# Fitting a nanobody to a Spiroplasma helix-turn-helix regulator

A largely helical surface that mixes greasy side chains with charged ones poses two problems at once. A binder has to shield the nonpolar groups from water, and it has to give nearby charges a partner or leave them solvated. That was the task on this helix-turn-helix transcriptional regulator from Spiroplasma, whose sequence here may represent just one domain. All the structures and binding effects described were computed, and none was measured.

Target sequence: MINIINREFENKDLQRKDFLVAFGRRMKQLRHQKGKKFSQEKLSEVSGLHRNYISDAERGTRNVSLVAIFKIIHGLDVTIAEFFAEGFE

Starting nanobody (VHH): QVQLQESGGGLVQPGGSLRLSCAASGSISNLLLIGWYRQVPGKERELVATIVKDIGTIFADSARGRFTISRGNAKNTVYLQMNNLKPEDTAVYYCWSWQGRGSSADTWGQGTQVTVSS

A model of the two together, with the target as the first chain:
Amino acid sequence: MINIINREFENKDLQRKDFLVAFGRRMKQLRHQKGKKFSQEKLSEVSGLHRNYISDAERGTRNVSLVAIFKIIHGLDVTIAEFFAEGFE
Amino acid sequence: QVQLQESGGGLVQPGGSLRLSCAASGSISNLLLIGWYRQVPGKERELVATIVKDIGTIFADSARGRFTISRGNAKNTVYLQMNNLKPEDTAVYYCWSWQGRGSSADTWGQGTQVTVSS
């Protein structure tokens, strides 16, 4: 019983961490696809999030809020469906 | 740039209800996000609820199941219905929006105080 509860807690934490890393990797990929001039600073400008927030999010080291996720996706000029098209299983 | 003005705050007993209104100076139909944040003194503003254009609504965990957010028939008003209020809901409530595109700055109302106390 205790081991099952601990495994579910660990799985939720691992799933959250895996999601944050995957989110950061996808946003960096899409940012680079917009061209060399589309820097983290440019994404900060169009999303309204501080540059440090963008940098942390791309590294997967920040718990991005749902509002921030939407602002980032919009700033990358893609749909939610396109952003998650890489098969987040 | 849309201007936002809150109303409907006040003093209410625990378990009570309040309805906050946010009047916008222009159409809110083109805003990507419009909703409510709240702030307890000494803490950062936190999201309460927002409408996401063409998608739906997002609620903070603390608001889920007790609060609802809606647009008024006049198209320039957003409401926050707060039910089963608790002392920890005491805060200044801000209407807030984010329009996207171009200079993507947040827009804030002046705030309305909600106090939940016996």

Residues are numbered sequentially along each chain, without an antibody numbering scheme. Every swap was made in the binder, on the best design so far, called the baseline.

In the starting model, the binder's CDR1 loop placed L32 against the target's H74. In CDR2, V52 lay on the target's F70 and I58 on its L66, while framework L47 and CDR3 W96 both met its V67. Also in CDR3, W98 covered the target's S47, K71 and H74, S104 rested on its V46, and D106 formed a salt bridge with its K71.

## CDR1 and CDR3 around the target's H74

Trial 1 swapped L to V at position 33 and W to E at position 98, and scored below the baseline. L33 had only grazed the target's V67, whereas W98 had spanned three target residues. The variant could not be placed reliably, so its contacts were unknown. Trading a broad ring for a carboxylate probably cost packing, even with the target's K71 nearby, but the two swaps were not separated.

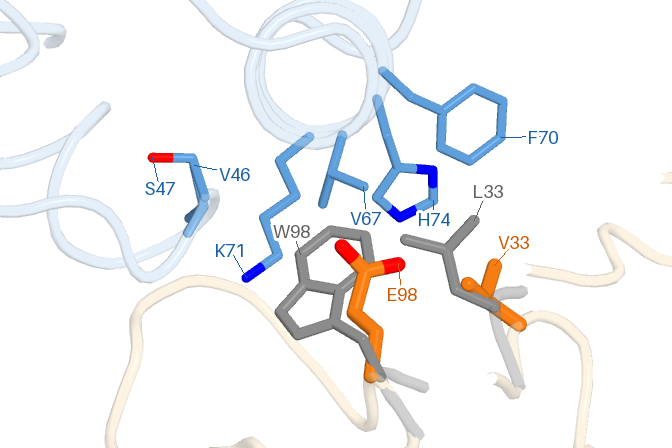
W to E at 98 and L to V at 33, overlaid on the earlier pose near target S47, V67, K71 and H74, with old side chains gray, new ones orange and target residues blue. Here and below, any dashes link polar atoms that lie close in one sampled model; some don't hold up in repeat predictions, and the text doesn't count them.

In trial 2, L to D at position 33 and G to A at position 100 scored far below the baseline. The old residues had made only glancing contact, L33 with the target's V67 and G100 with its H74, and no dependable pose emerged. Aspartate may have been costly to strip of water in nonpolar surroundings, or alanine may have restricted the CDR3 backbone.

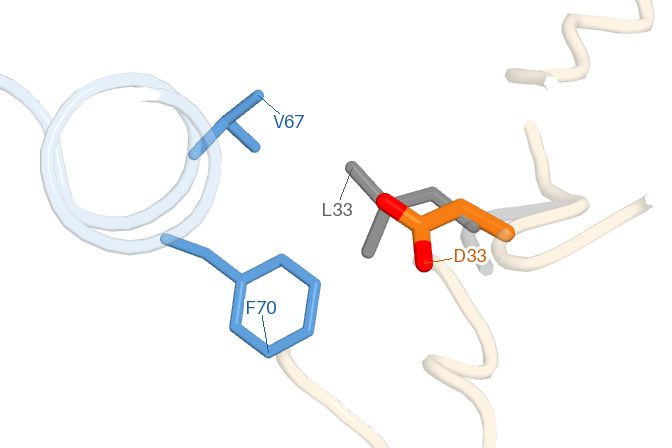
L to D at 33, overlaid on the earlier pose beside target V67 and F70.

Trial 3 combined W to Y at position 98 with S to L at position 104. It scored below the baseline, and its placement was uncertain. Tyrosine offered less surface than the tryptophan that had covered the target's S47, K71 and H74, while leucine needed more room than serine beside the target's V46. Either could have spoiled the fit.

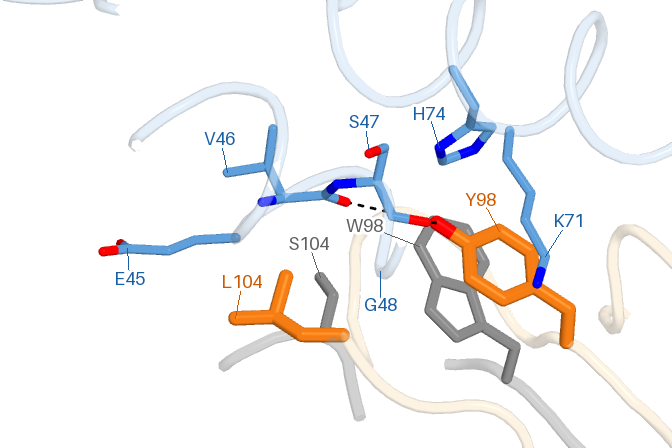
W to Y at 98 and S to L at 104, with target V46, S47, K71 and H74.

With L to V at position 32 and G to K at position 100, trial 4 scored below the baseline. L32 had packed against the target's H74, and G100 had brushed it. The model left the new arrangement unresolved, but valine has a shorter reach, and lysine added bulk and charge where there had been no side chain.

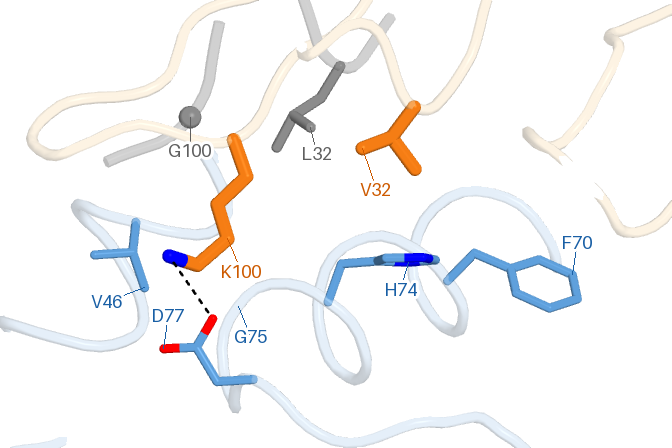
G to K at 100 and L to V at 32, near target F70 and H74.

## From CDR2 to the base of CDR3

Trial 5 swapped I to V at position 58 and R to Q at position 101, and scored above the baseline. I58 had packed on the target's L66 alone, but V58 met its I2, L66 and F70. The binder's I55 also gained packing on the target's I80. Position 101 only skimmed the target's H74, before and after. One carbon fewer may have let CDR2 settle more snugly, although removing arginine's charge could also have helped. Both swaps entered the baseline.

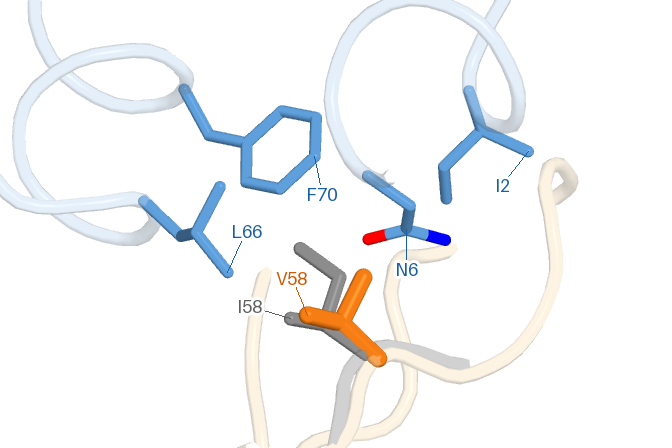
I to V at 58, with the old binder overlaid on the new pose beside target I2, N6, L66 and F70.

Trial 6 made a single swap, D to E at position 106, and scored far below the baseline. D106 had formed the salt bridge to the target's K71, and with glutamate the complex had no trustworthy pose. Since the charge was unchanged, the likely lesson was geometric: an extra methylene can move a carboxylate out of position.

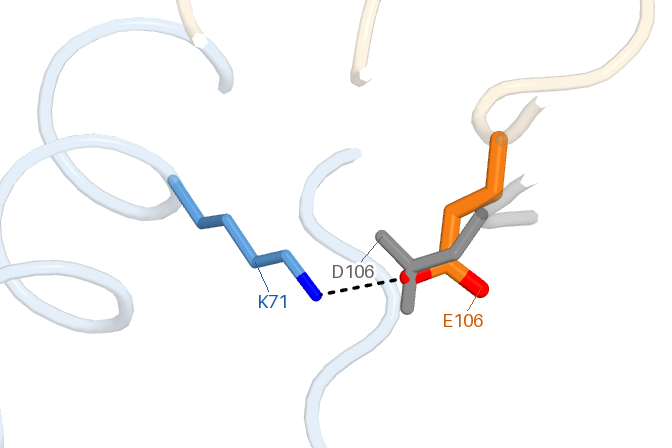
D to E at 106, with target K71.

The swaps in trial 7, G to T at position 100 and D to R at position 106, scored far below the baseline. In that baseline, the backbone of G100 hydrogen-bonded to the target's H74, and D106 paired with its K71. No clear pose was found. Arginine would be expected to repel the lysine, and branched threonine may have strained the loop as well.

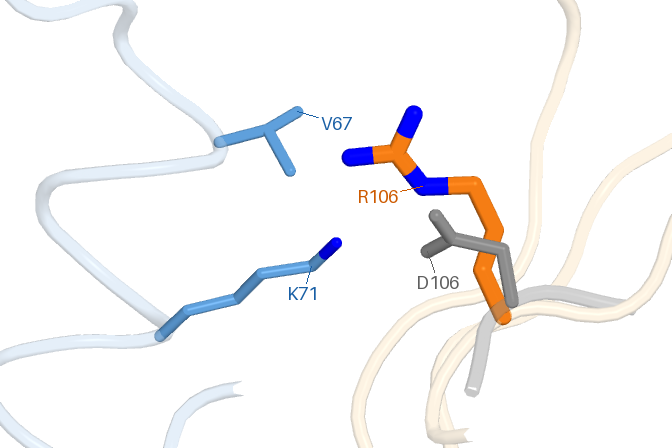
D to R at 106, overlaid on the earlier pose near target V67 and K71.

For trial 8, the only swap was W to F at position 96, and it scored far below the baseline. W96 had packed on the target's V67, and the variant could not be docked with confidence. An aromatic ring alone was evidently insufficient. The larger indole may have been needed to fill the space or to brace neighbouring binder residues.

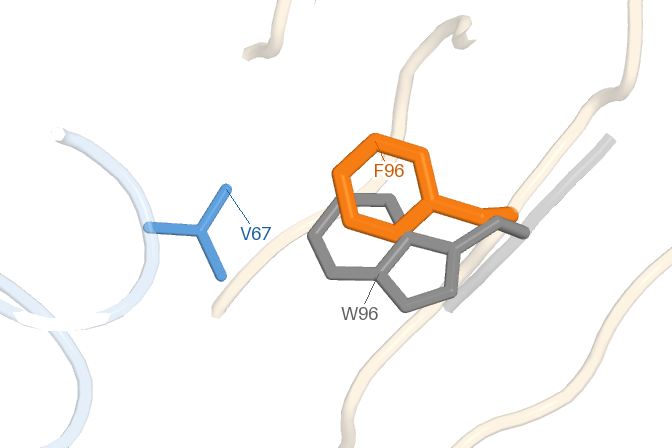
W to F at 96, with target V67.

## The loops around the target's F70

Trial 9 paired V to T at position 58 with S to N at position 104 and scored far below the baseline. V58 had sat among the target's I2, L66 and F70, while S104 now only brushed its E45, S47 and G48. The new contacts could not be established. Threonine resembles valine in shape but would bring a hydroxyl into that greasy patch, a plausible penalty, though asparagine may have shared the blame.

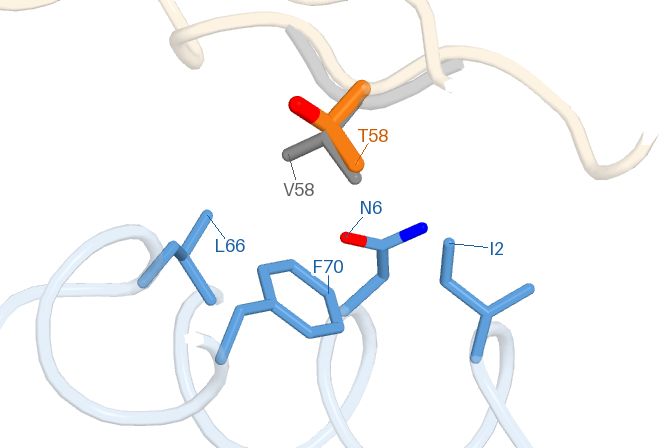
V to T at 58, overlaid on the earlier pose among target I2, N6, L66 and F70.

In trial 10, V to I at position 58 and G to Q at position 100 scored below the baseline. The swaps affected valine's packing on the target's I2, L66 and F70 and the residue whose backbone bonded to its H74, and the pose became doubtful. The result fitted a preference for valine, but the glutamine kept this from being a clean test.

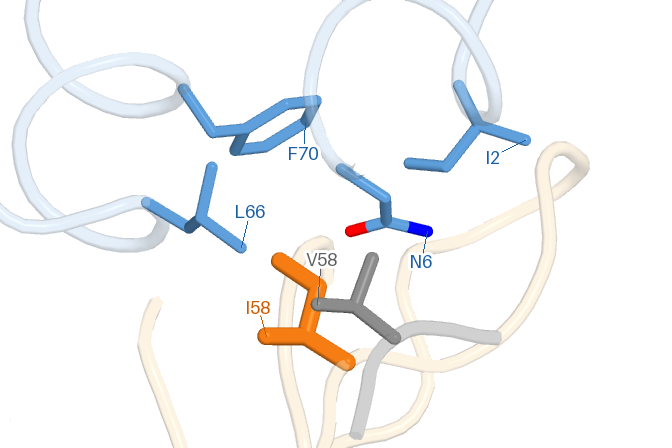
V to I at 58, with target I2, N6, L66 and F70.

Trial 11 swapped L to A at position 33 and W to F at position 98, scoring far below the baseline. L33 had by now come to pack on the target's F70, and W98 still covered its S47, K71 and H74. No reliable complex was modelled. Both replacements were smaller, so together they probably left too little surface against the helix.

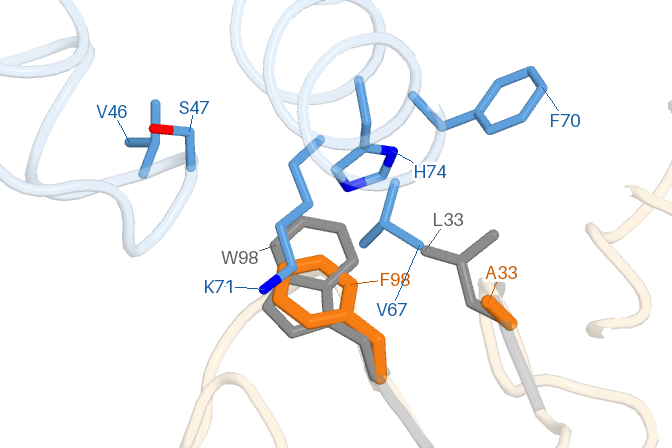
W to F at 98 and L to A at 33, overlaid on the earlier pose near target S47, F70, K71 and H74.

Trial 12 changed L to Y at position 32 and scored far above the baseline. Leucine had packed only on the target's H74, whereas tyrosine reached both H74 and F70. Those residues lie about one helical turn apart, and a broad, flat ring seemed well suited to spanning them. As the only swap, Y32 accounted for the gain, and it was carried forward.

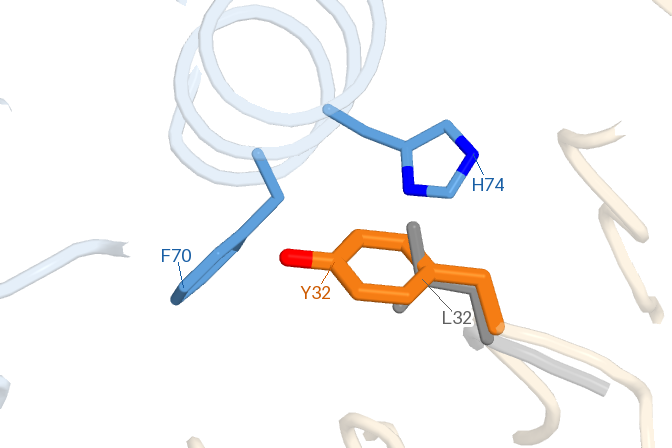
L to Y at 32, with target F70 and H74.

## The tip of CDR2 and the central helix

With I to F at position 55 and Q to K at position 101, trial 13 scored above the baseline. F55 packed on the target's I2 and I80, as I55 had, and K101 remained at the fringe of its H74. The unchanged partners did not explain the gain. Phenylalanine may have covered the two isoleucines more fully, but neither swap was isolated, and both were kept.

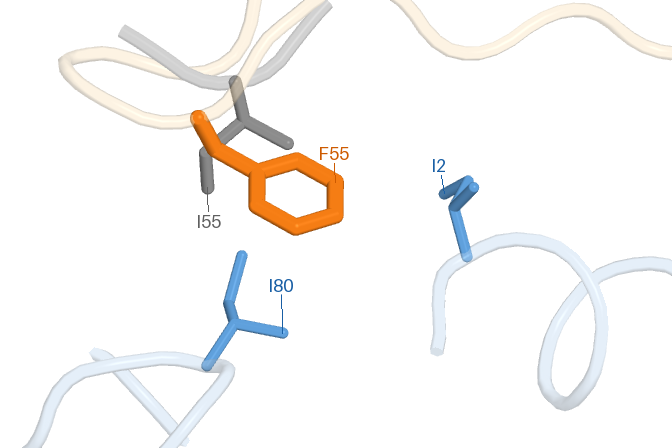
I to F at 55, with target I2 and I80.

Trial 14 tested F to S at position 59 and W to L at position 96, and scored far below the baseline. L96 lost the steady contact that tryptophan had made with the target's V67. F59 had had no stable target partner, and S59 only grazed the target's L66. Elsewhere, the binder's L33 shifted from the target's F70 to its K71, and F55 gained contact with F70. This suggested a rearrangement around the missing indole, although losing F59 might also have disturbed the nanobody itself.

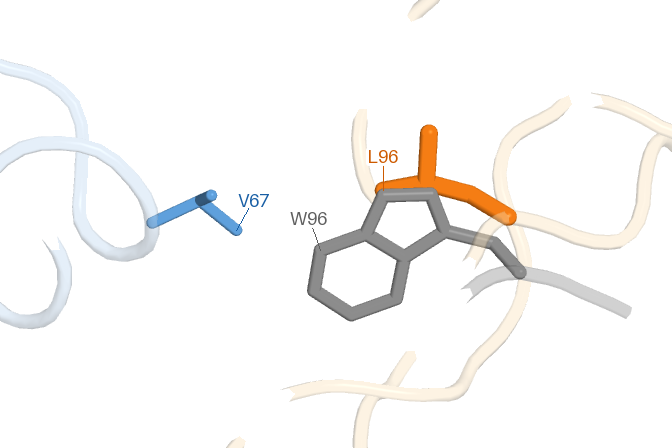
W to L at 96, with target V67.

In trial 15, Y to E at position 32 and G to Y at position 100 scored far below the baseline. Y32 had spanned the target's F70 and H74, while G100 now lightly touched its V46 and H74. The variant's position was left in doubt. Glutamate was probably a poor substitute for a ring, and a tyrosine at 100 may have crowded the loop.

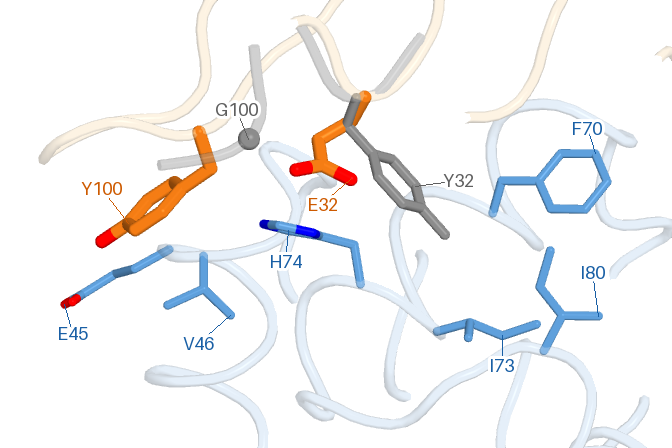
Y to E at 32 and G to Y at 100, near target V46, F70 and H74.

Trial 16 brought together F to W at position 55 and W to D at position 98. It scored far below the baseline and yielded no convincing pose. The first swap enlarged the ring that had lain on the target's I2 and I80. The second put a short, charged group in place of the ring across its S47, K71 and H74, chemically the harsher change.

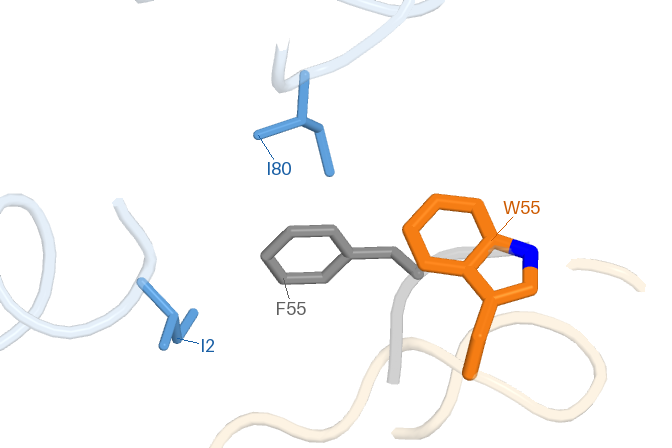
F to W at 55, overlaid on the earlier pose beside target I2 and I80.

## Aromatic contacts across the site

Trial 17, with Y to R at position 32 and F to T at position 55, scored far below the baseline. R32 still packed on the target's H74 but lost its F70. T55 kept the target's I2 and I80 as partners, though with less nonpolar surface to offer. The loss of F70 mirrored trial 12, but either swap could have contributed.

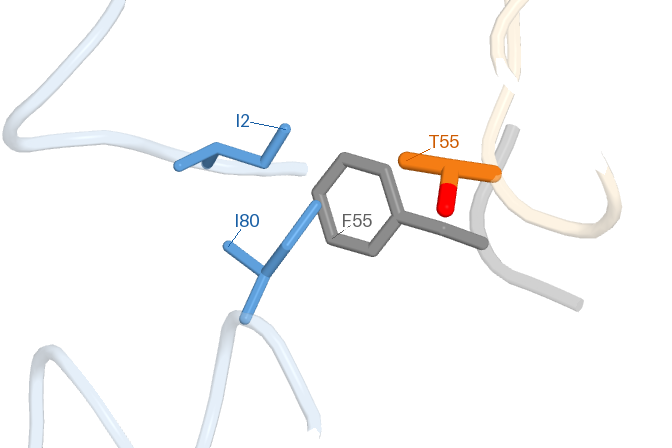
F to T at 55, with target I2 and I80.

Trial 18 made the swap of F to W at position 55 alone and scored about level with the baseline. Tryptophan kept the target's I80 and reached its I5 and F70, but gave up its I2. The site apparently accommodated the larger ring without net benefit, so F55 stayed. This also pointed to D98 as the main cause of the drop in trial 16.

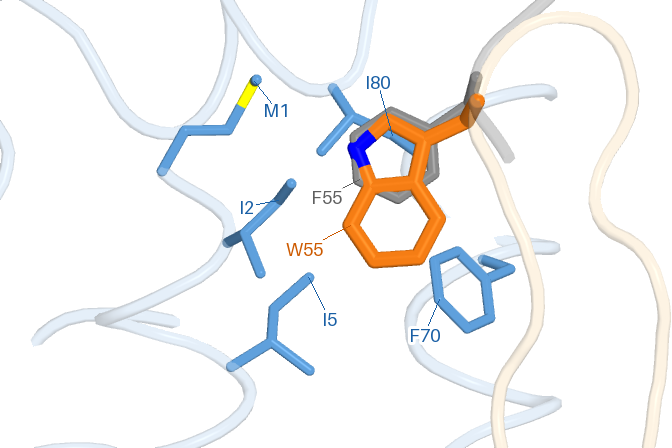
F to W at 55, with target I2, I5, F70 and I80.

In trial 19, V to I at position 52 and W to Y at position 98 scored below the baseline. I52 packed on the target's F70, as valine had. Y98 kept the target's S47 and K71 and hydrogen-bonded to the S47 backbone, but no longer packed on H74. Other hydrogen bonds appeared, from the binder's Y32 to the target's F70 backbone, from its Q99 backbone to the target's H74, and between the backbones of binder K101 and target V46. Such bonds must compete with water, and they may not have repaid the lost packing or any crowding from I52.

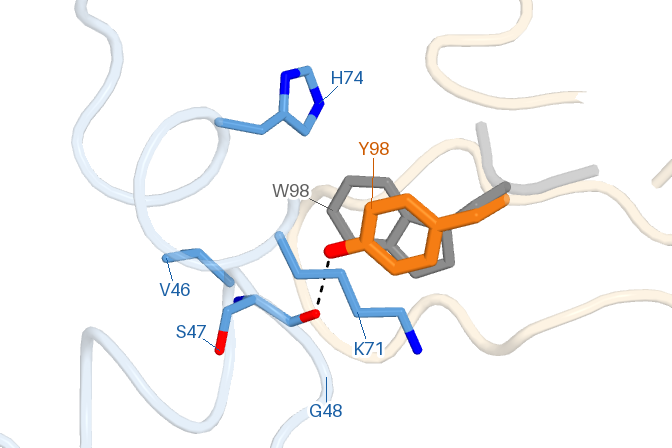
W to Y at 98, with target V46, S47, G48, K71 and H74.

## The whole interface

The best design overall came from trial 13. It carried Y32, F55, V58 and K101, scored far above the starting nanobody, and had a confidently predicted interface.

Final sequence: QVQLQESGGGLVQPGGSLRLSCAASGSISNLYLIGWYRQVPGKERELVATIVKDFGTVFADSARGRFTISRGNAKNTVYLQMNNLKPEDTAVYYCWSWQGKGSSADTWGQGTQVTVSS

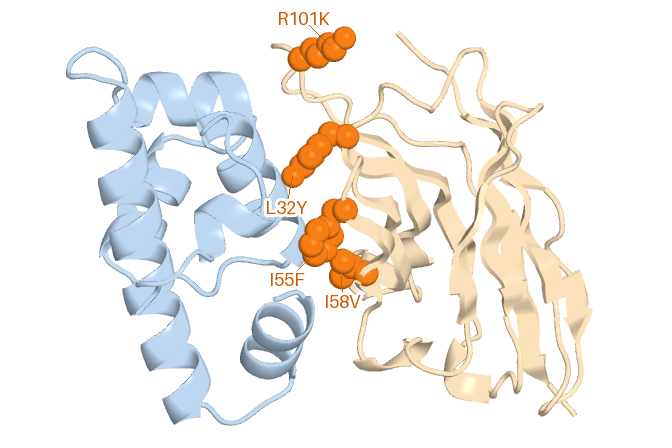
The whole final complex, with the target pale blue, the binder pale orange and side chains that differ from the start as orange spheres.

The predictions favored broad nonpolar cover centred on the target's F70, which the binder's Y32, L33, V52 and V58 all touched. Tyrosine served best at binder position 32, spanning the target's F70 and H74. Position 55 suited a large aromatic, F or W, near the target's I80, and position 58 appeared to suit a compact hydrophobe. Framework Y37 and L47 added packing on the target's V67.

In CDR3, the predictions favored tryptophan at 96 against the target's V67, tryptophan at 98 across its S47, K71 and H74, and aspartate at 106 for the salt bridge to K71. Framework R64 made another salt bridge, with the target's E10, which the binder's D61 also touched, though neither position was varied.

The changes to avoid, by these predictions, were shrinking either tryptophan, lengthening or reversing the charge of D106, and putting polar or charged groups in place of the nonpolar contacts. Every variant that replaced the binder's L33, G100 or S104 also scored below its baseline, but each carried a second swap, so keeping those three residues was the more tentative preference.